Mutating a nanobody against a Big-1 domain-containing protein

The target was a Big-1 domain-containing protein from Caldilineaceae.

Target sequence: MVTIEVVGRDGRGITGADVQISWSNWTHSTGRTDRNGRVSWNVSGGAGTVYVEGSKVYDGSIWDTVRVHAG

Starting nanobody sequence: QVQLVETGGGLVQAGGSLRLSCAASGNIFRIDQMGWYRQAPGKQRELVAAIKYGGATHYADSVQGRFTISRDNAKNAVYLQMNSLTPEDTAVYFCNAFVQLRDAPDKPYLYWGQGTQVTVSS

In silico complex, binder last:
Amino acid sequence: MVTIEVVGRDGRGITGADVQISWSNWTHSTGRTDRNGRVSWNVSGGAGTVYVEGSKVYDGSIWDTVRVHAG
Amino acid sequence: QVQLVETGGGLVQAGGSLRLSCAASGNIFRIDQMGWYRQAPGKQRELVAAIKYGGATHYADSVQGRFTISRDNAKNAVYLQMNSLTPEDTAVYFCNAFVQLRDAPDKPYLYWGQGTQVTVSS
Repeated sequence: MVTIEVVGRDGRGITGADVQISWSNWTHSTGRTDRNGRVSWNVSGGAGTVYVEGSKVYDGSIWDTVRVHAG
Repeated sequence: QVQLVETGGGLVQAGGSLRLSCAASGNIFRIDQMGWYRQAPGKQRELVAAIKYGGATHYADSVQGRFTISRDNAKNAVYLQMNSLTPEDTAVYFCNAFVQLRDAPDKPYLYWGQGTQVTVSS
């Protein structure tokens, strides 16, 4: 299971943010963050690129929980 | 925004062939990746094949050698040639596209089509 936590500059979770992951295995994960700024998928993880509201915010290994900043 | 429309599904006898087409329309700058997924009743949707803008392709093991994905970048279309079909290929086939819009390049979004039924009789 992989979780993305989206936080603002104050460290608070951002609710309702669009999150997309483009995985190295040619698949994608899409969703919106919950009230705690989190979204999860039942996937193994691996290399990928994370987009928040369409903007690339992270590129690398994605395992368990990855915290990213919006913007 | 972007609409994907699949065509070419239908009923075919085992051992037969079908060609699926999917055309993307809308405010498209570039489609970074197009793909075909399928979902049989009671099963999870699975990736069948994908193709990147530059032409690189990927296939699920279960279809390798039987299915061929291609794309026409000028038409924003993707195709799936399905040969040597078996009843296990019966599913709804969906196309998707990871699309950069003209007014927001470098901010791709994933879009899905509505699906087209493929039924392979024994």

Every structure and binding effect described here was inferred by computation, and none was measured.

We begin with two mutations made together in the nanobody, p.Lys52Phe and p.Phe98Ile, numbered sequentially along the chain. Predicted binding was greatly diminished, and the starting sequence remained the working design. Lys52, in CDR2, had rested against the target's Trp26, while Phe98, in CDR3, had met the target's Ser22, His28 and Tyr51. The variant could not be placed reliably on the target. Either the lost lysine or the lost aromatic ring could have been responsible, and this step did not separate them.

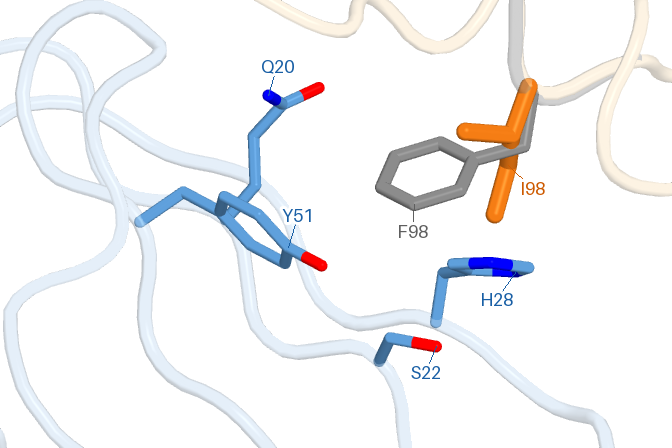
The p.Phe98Ile variant is laid onto the earlier pose, with the old side chain in gray, the new one in orange, and target residues Gln20, Ser22, His28 and Tyr51 in blue. Throughout, dashed lines are the polar contacts of just the one model drawn; the discussion ignores those that don't recur across predictions.

For the p.Phe98Val variant, the modelled interface bound far worse. Valine reached only the target's His28, giving up Ser22 and Tyr51. Further along CDR3, Pro108 lost its backbone hydrogen bond to the target's Gln20, and Tyr109 came away from the target's Gln20 and Gly54. This suggested that the broad phenyl ring both covered the target's strands and helped to seat the rest of the loop.

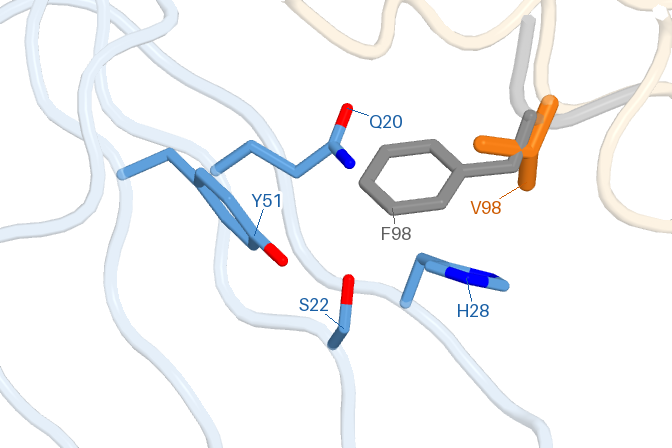
Here is p.Phe98Val beside target residues Gln20, Ser22, His28 and Tyr51.

If p.Leu110Met were tested, the prediction was that it would fall far behind the working design. The nanobody's Leu110 had nestled against His28 and Thr30 of the target, with its backbone hydrogen-bonded to Gln20. With methionine, no dependable arrangement of the complex emerged. Both side chains are hydrophobic, but methionine is longer and more flexible, so greasiness alone was apparently not enough.

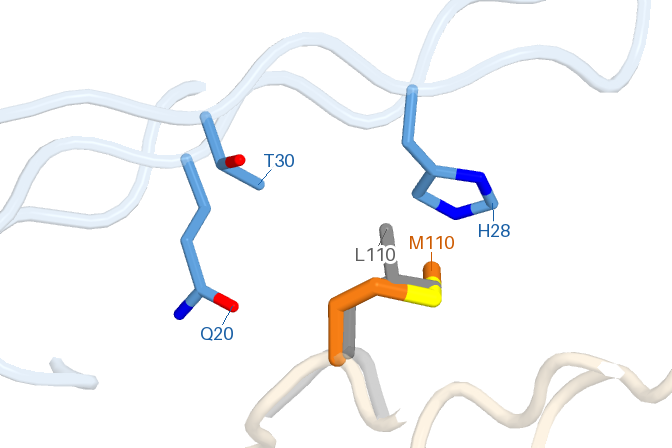
This view shows p.Leu110Met with the target's Gln20, His28 and Thr30.

Next came p.Ile51Pro, and relative to the working design, computed binding deteriorated sharply. Ile51, in CDR2, had only grazed the target's Trp26, so its contact hardly explained why the variant lacked a trustworthy bound position. Proline removes a backbone hydrogen-bond donor and restricts the chain, and it may have disturbed the neighbouring Ala50 and Lys52, both of which lay against that tryptophan.

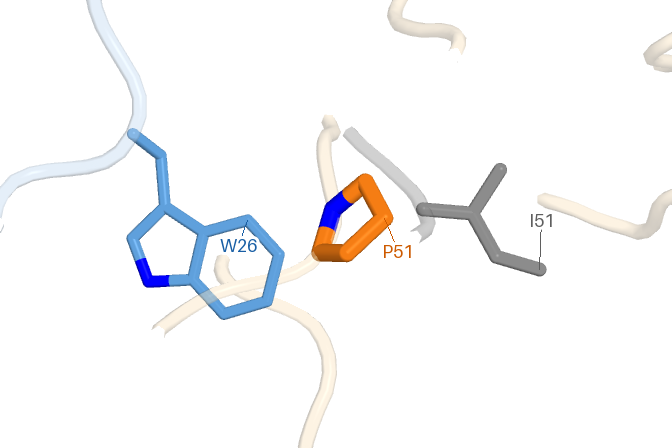
The p.Ile51Pro variant is superimposed on the earlier pose, next to the target's Trp26.

The pair p.Ala50Pro and p.Tyr109His was flagged for a large predicted loss of affinity. Ala50 of CDR2 had touched the target's Trp26, and Tyr109 of CDR3 had covered the target's Gln20 and Gly54. Afterwards, the placement of the nanobody was uncertain. Backbone strain from proline was one possible cause and the smaller, more polar histidine another, but neither mutation was tried alone.

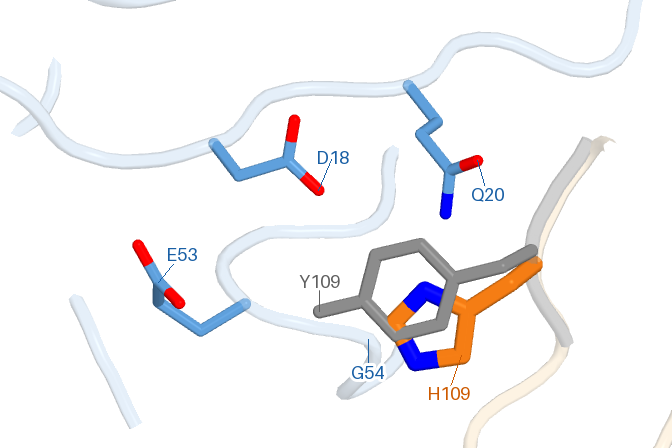
Target residues Asp18, Gln20, Glu53 and Gly54 are drawn around p.Tyr109His.

The following step examined p.Phe98His, and expected binding was severely weakened. The nanobody's packing against the target's Ser22, His28 and Tyr51 gave way to a complex too uncertain to interpret. Histidine kept a flat aromatic ring, so the position seemed also to depend on the size or hydrophobic character of phenylalanine.

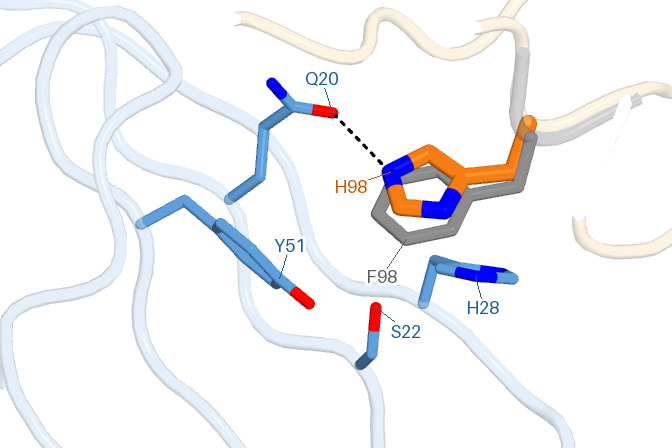
The mutation p.Phe98His appears with Gln20, Ser22, His28 and Tyr51 of the target.

For the p.Pro108Leu variant, the interface was predicted to bind much worse. Pro108, in CDR3, had set its ring against the target's Tyr51 while its backbone bonded to the target's Gln20. Leucine yielded no convincing bound structure. Proline often stacks well on aromatic faces, and a branched side chain may have been a poorer partner for that tyrosine.

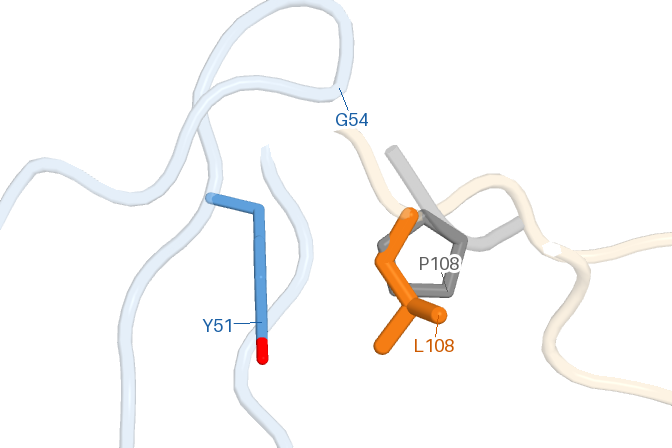
This close-up shows p.Pro108Leu and the target's Tyr51 and Gly54.

Put to a test, p.Asp106Pro would be expected to come out about level with the working design, and it was not kept. Both residues at this CDR3 position only brushed the target's Gly54. Elsewhere, the nanobody's Gln33, Phe98 and Pro108 gained packing against the target's His28, Gln20 and Gly54, respectively. In exchange, Phe98 left the target's Ser22, Tyr109 left its Gly54, and Leu110 lost the backbone hydrogen bond to its Gln20. The gains and losses may simply have cancelled.

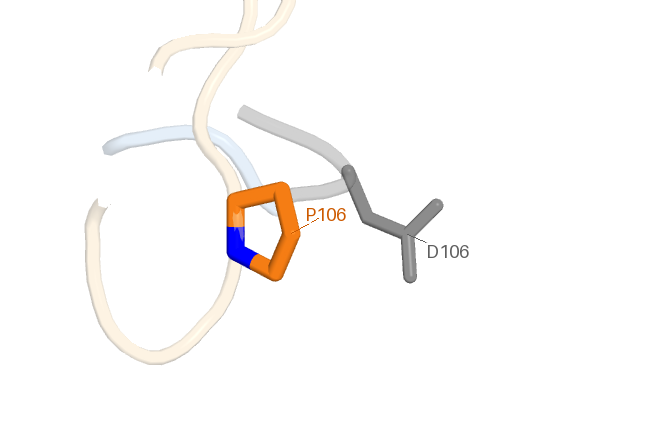
The site of p.Asp106Pro is shown with the old binder laid onto the new pose.

Then came p.Ala56Ser together with p.Tyr109Arg. Predicted binding improved, and this variant became the working design. Position 56, in CDR2, stayed at the fringe of the target's Trp26. Where Tyr109 had packed against the target's Gln20 and Gly54, arginine made only glancing contact with Asp18 and Gln20. The contacts therefore did not explain the gain. Arginine's positive charge might have suited the target's acidic Asp18 and Glu53, but neither mutation could be credited separately.

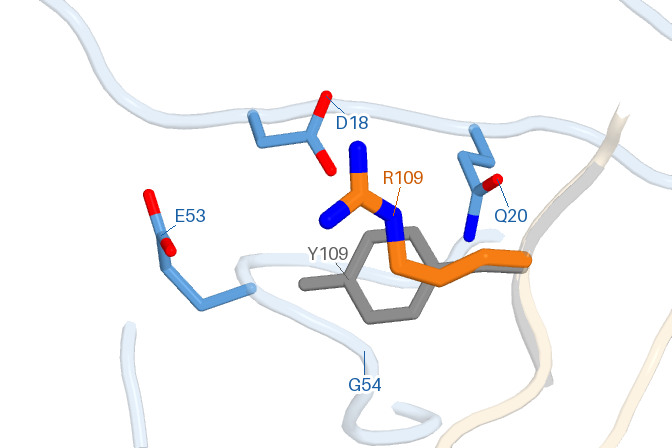
Here p.Tyr109Arg is seen with target residues Asp18, Gln20, Glu53 and Gly54.

On that background, p.Phe98Pro drew a flag for a steep drop in computed affinity. The nanobody's Phe98 now lay against the target's His28 and Tyr51, and with proline there was no credible fit between the proteins. Proline has little reach and also constrains the backbone. Like isoleucine, valine and histidine before it, it probably could not stand in for a large hydrophobic ring.

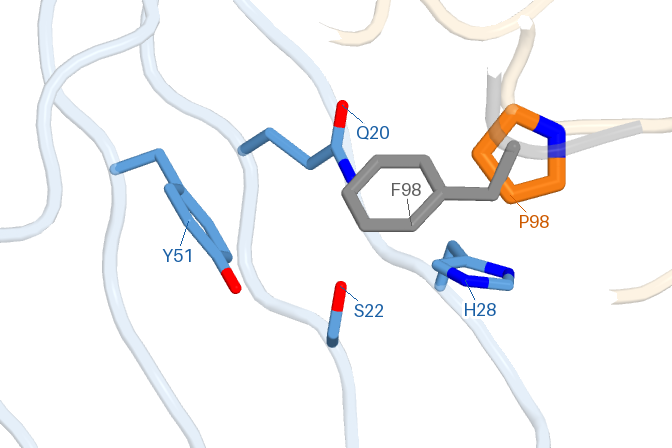
The target's Gln20, Ser22, His28 and Tyr51 accompany p.Phe98Pro in this view.

When p.Arg109Trp was examined, modelled binding was enhanced, and tryptophan joined Ser56 in the working design. Arginine had merely skimmed the target's Asp18 and Gln20. Tryptophan packed against both, and also against Glu53 and Gly54 in the target's loop. Its wide indole ring appeared to bridge strand and loop. Notice that this happened beside acidic residues, where covering the surface seemed to be worth more than offering an opposite charge.

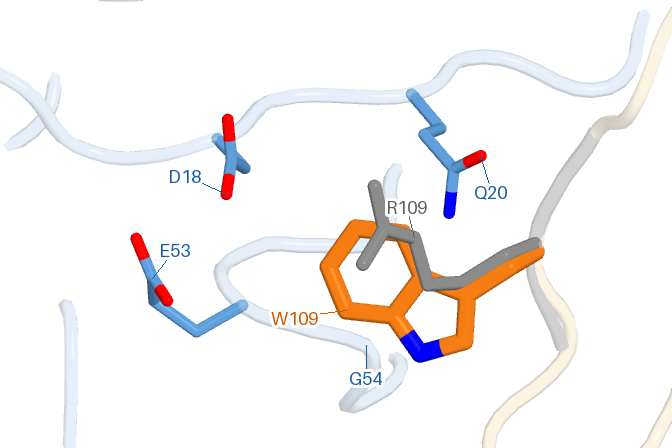
This view places p.Arg109Trp among the target's Asp18, Gln20, Glu53 and Gly54.

For the p.Leu110Phe variant, predicted binding at the interface was far worse. The nanobody's Leu110 had still held its packing against the target's His28 and Thr30 and its backbone bond to Gln20. With phenylalanine, the binding geometry was unresolved. The rigid ring may have been too bulky for a spot that fitted leucine.

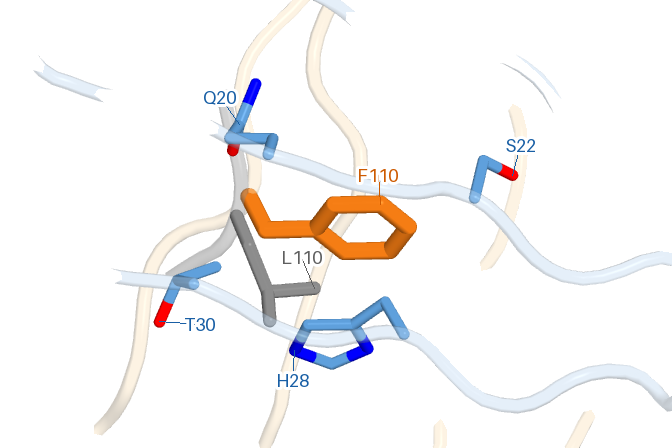
The mutation p.Leu110Phe is drawn with target residues Gln20, Ser22, His28 and Thr30.

If p.Leu110Ile were tested, it would be expected to trail the working design by a wide margin. The variant could not be positioned with any assurance, so the fate of the contacts with the target's Gln20, His28 and Thr30 was unknown. Isoleucine has the same atoms as leucine but branches closer to the backbone. Taken with methionine and phenylalanine, it pointed to a requirement for leucine's particular shape.

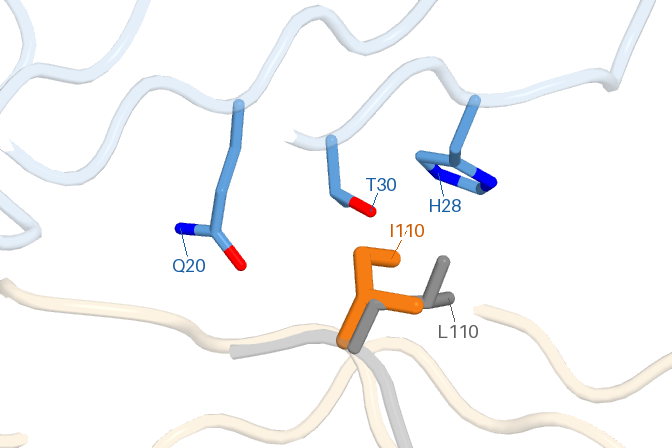
Here is p.Leu110Ile alongside the target's Gln20, His28 and Thr30.

The next mutation was p.Pro108Val, and computed binding deteriorated heavily relative to the working design. Proline had supplied packing against the target's Tyr51 and a backbone bond to its Gln20, whereas valine left no reliable complex to inspect. As with leucine, a branched aliphatic group seemed a poor replacement for a ring.

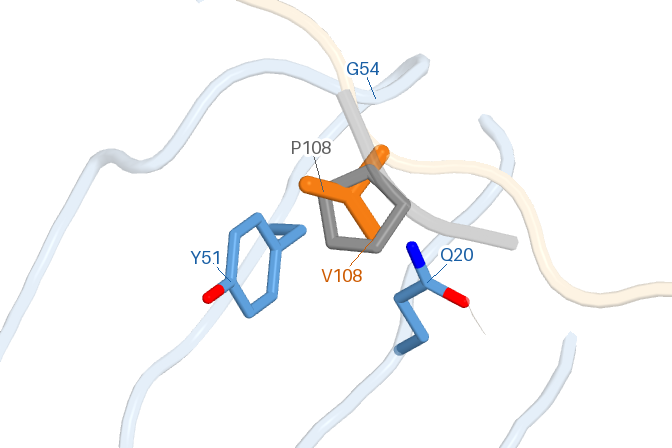
Target residues Gln20, Tyr51 and Gly54 are shown with p.Pro108Val.

The mutation p.Thr57Trp registered as roughly neutral for predicted affinity and was not carried forward. Threonine at this CDR2 position had scarcely reached the target's Trp26, and tryptophan did no more. The extra bulk presumably counted for little because it found no new surface to cover.

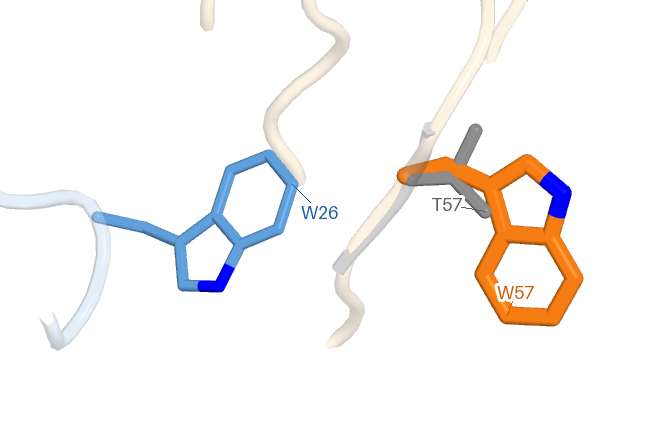
This close-up shows p.Thr57Trp and the target's Trp26.

We turn to p.Pro108Tyr, which enhanced predicted binding and entered the working design. Tyrosine preserved the backbone hydrogen bond to the target's Gln20 and the packing against its Tyr51, and added a backbone-to-backbone hydrogen bond with its Gly54. Next door, the nanobody's Lys107 gained hydrogen bonds to the target's Ser55 and to the backbone of Glu53. Unlike proline, tyrosine has a backbone NH to donate, but so do leucine and valine. A plausible reading was that tyrosine freed the backbone while still presenting a ring to the target's Tyr51.

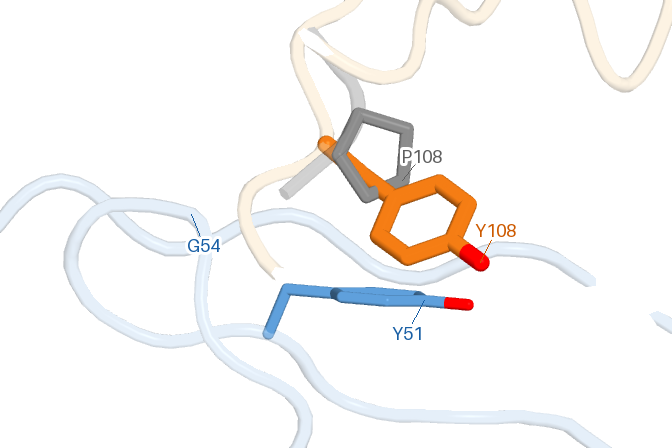
The mutation p.Pro108Tyr appears beside the target's Tyr51 and Gly54.

That variant was the best design overall, differing from the start by p.Ala56Ser, p.Pro108Tyr and p.Tyr109Trp. It was predicted to bind far better than the starting nanobody, and its interface was modelled with confidence.

Final nanobody sequence: QVQLVETGGGLVQAGGSLRLSCAASGNIFRIDQMGWYRQAPGKQRELVAAIKYGGSTHYADSVQGRFTISRDNAKNAVYLQMNSLTPEDTAVYFCNAFVQLRDAPDKYWLYWGQGTQVTVSS

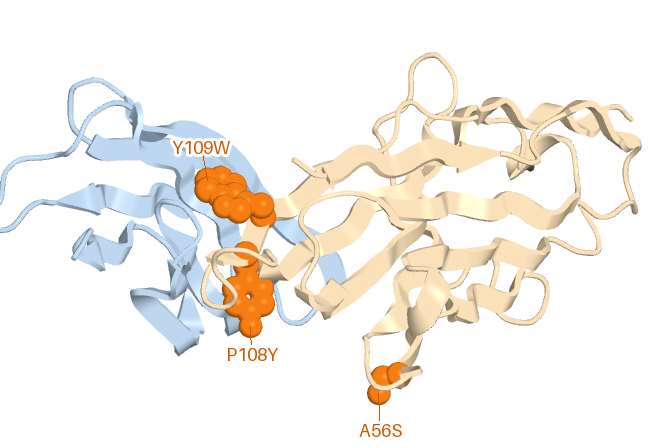
The whole final complex has the target in pale blue and the nanobody in pale orange, with side chains that differ from the start as orange spheres.

So what did this target want from a binder? The predictions favored a CDR3 that laid rings across the target's strands and adjoining loop, with backbone hydrogen bonds from positions 108 and 110 to the target's Gln20. They favored phenylalanine at 98 against the target's His28 and Tyr51, and leucine at 110 against its His28 and Thr30. At 108 they preferred a ring, tyrosine over proline, accompanied by hydrogen bonds from Lys107. At 109 they preferred tryptophan, spanning the target's Asp18, Gln20, Glu53 and Gly54.

The other part of the interface centred on the target's Trp26, surrounded by the nanobody's Leu47, Ala50, Lys52 and His58, with Gln33 hydrogen-bonded to its backbone. Nearby, bulk at 57 brought no predicted benefit, and the contribution of Ser56 was never isolated. The predictions argued against replacing Phe98 or Leu110, even with close chemical relatives, against branched aliphatic side chains at 108, and against proline at 51 and possibly at 50.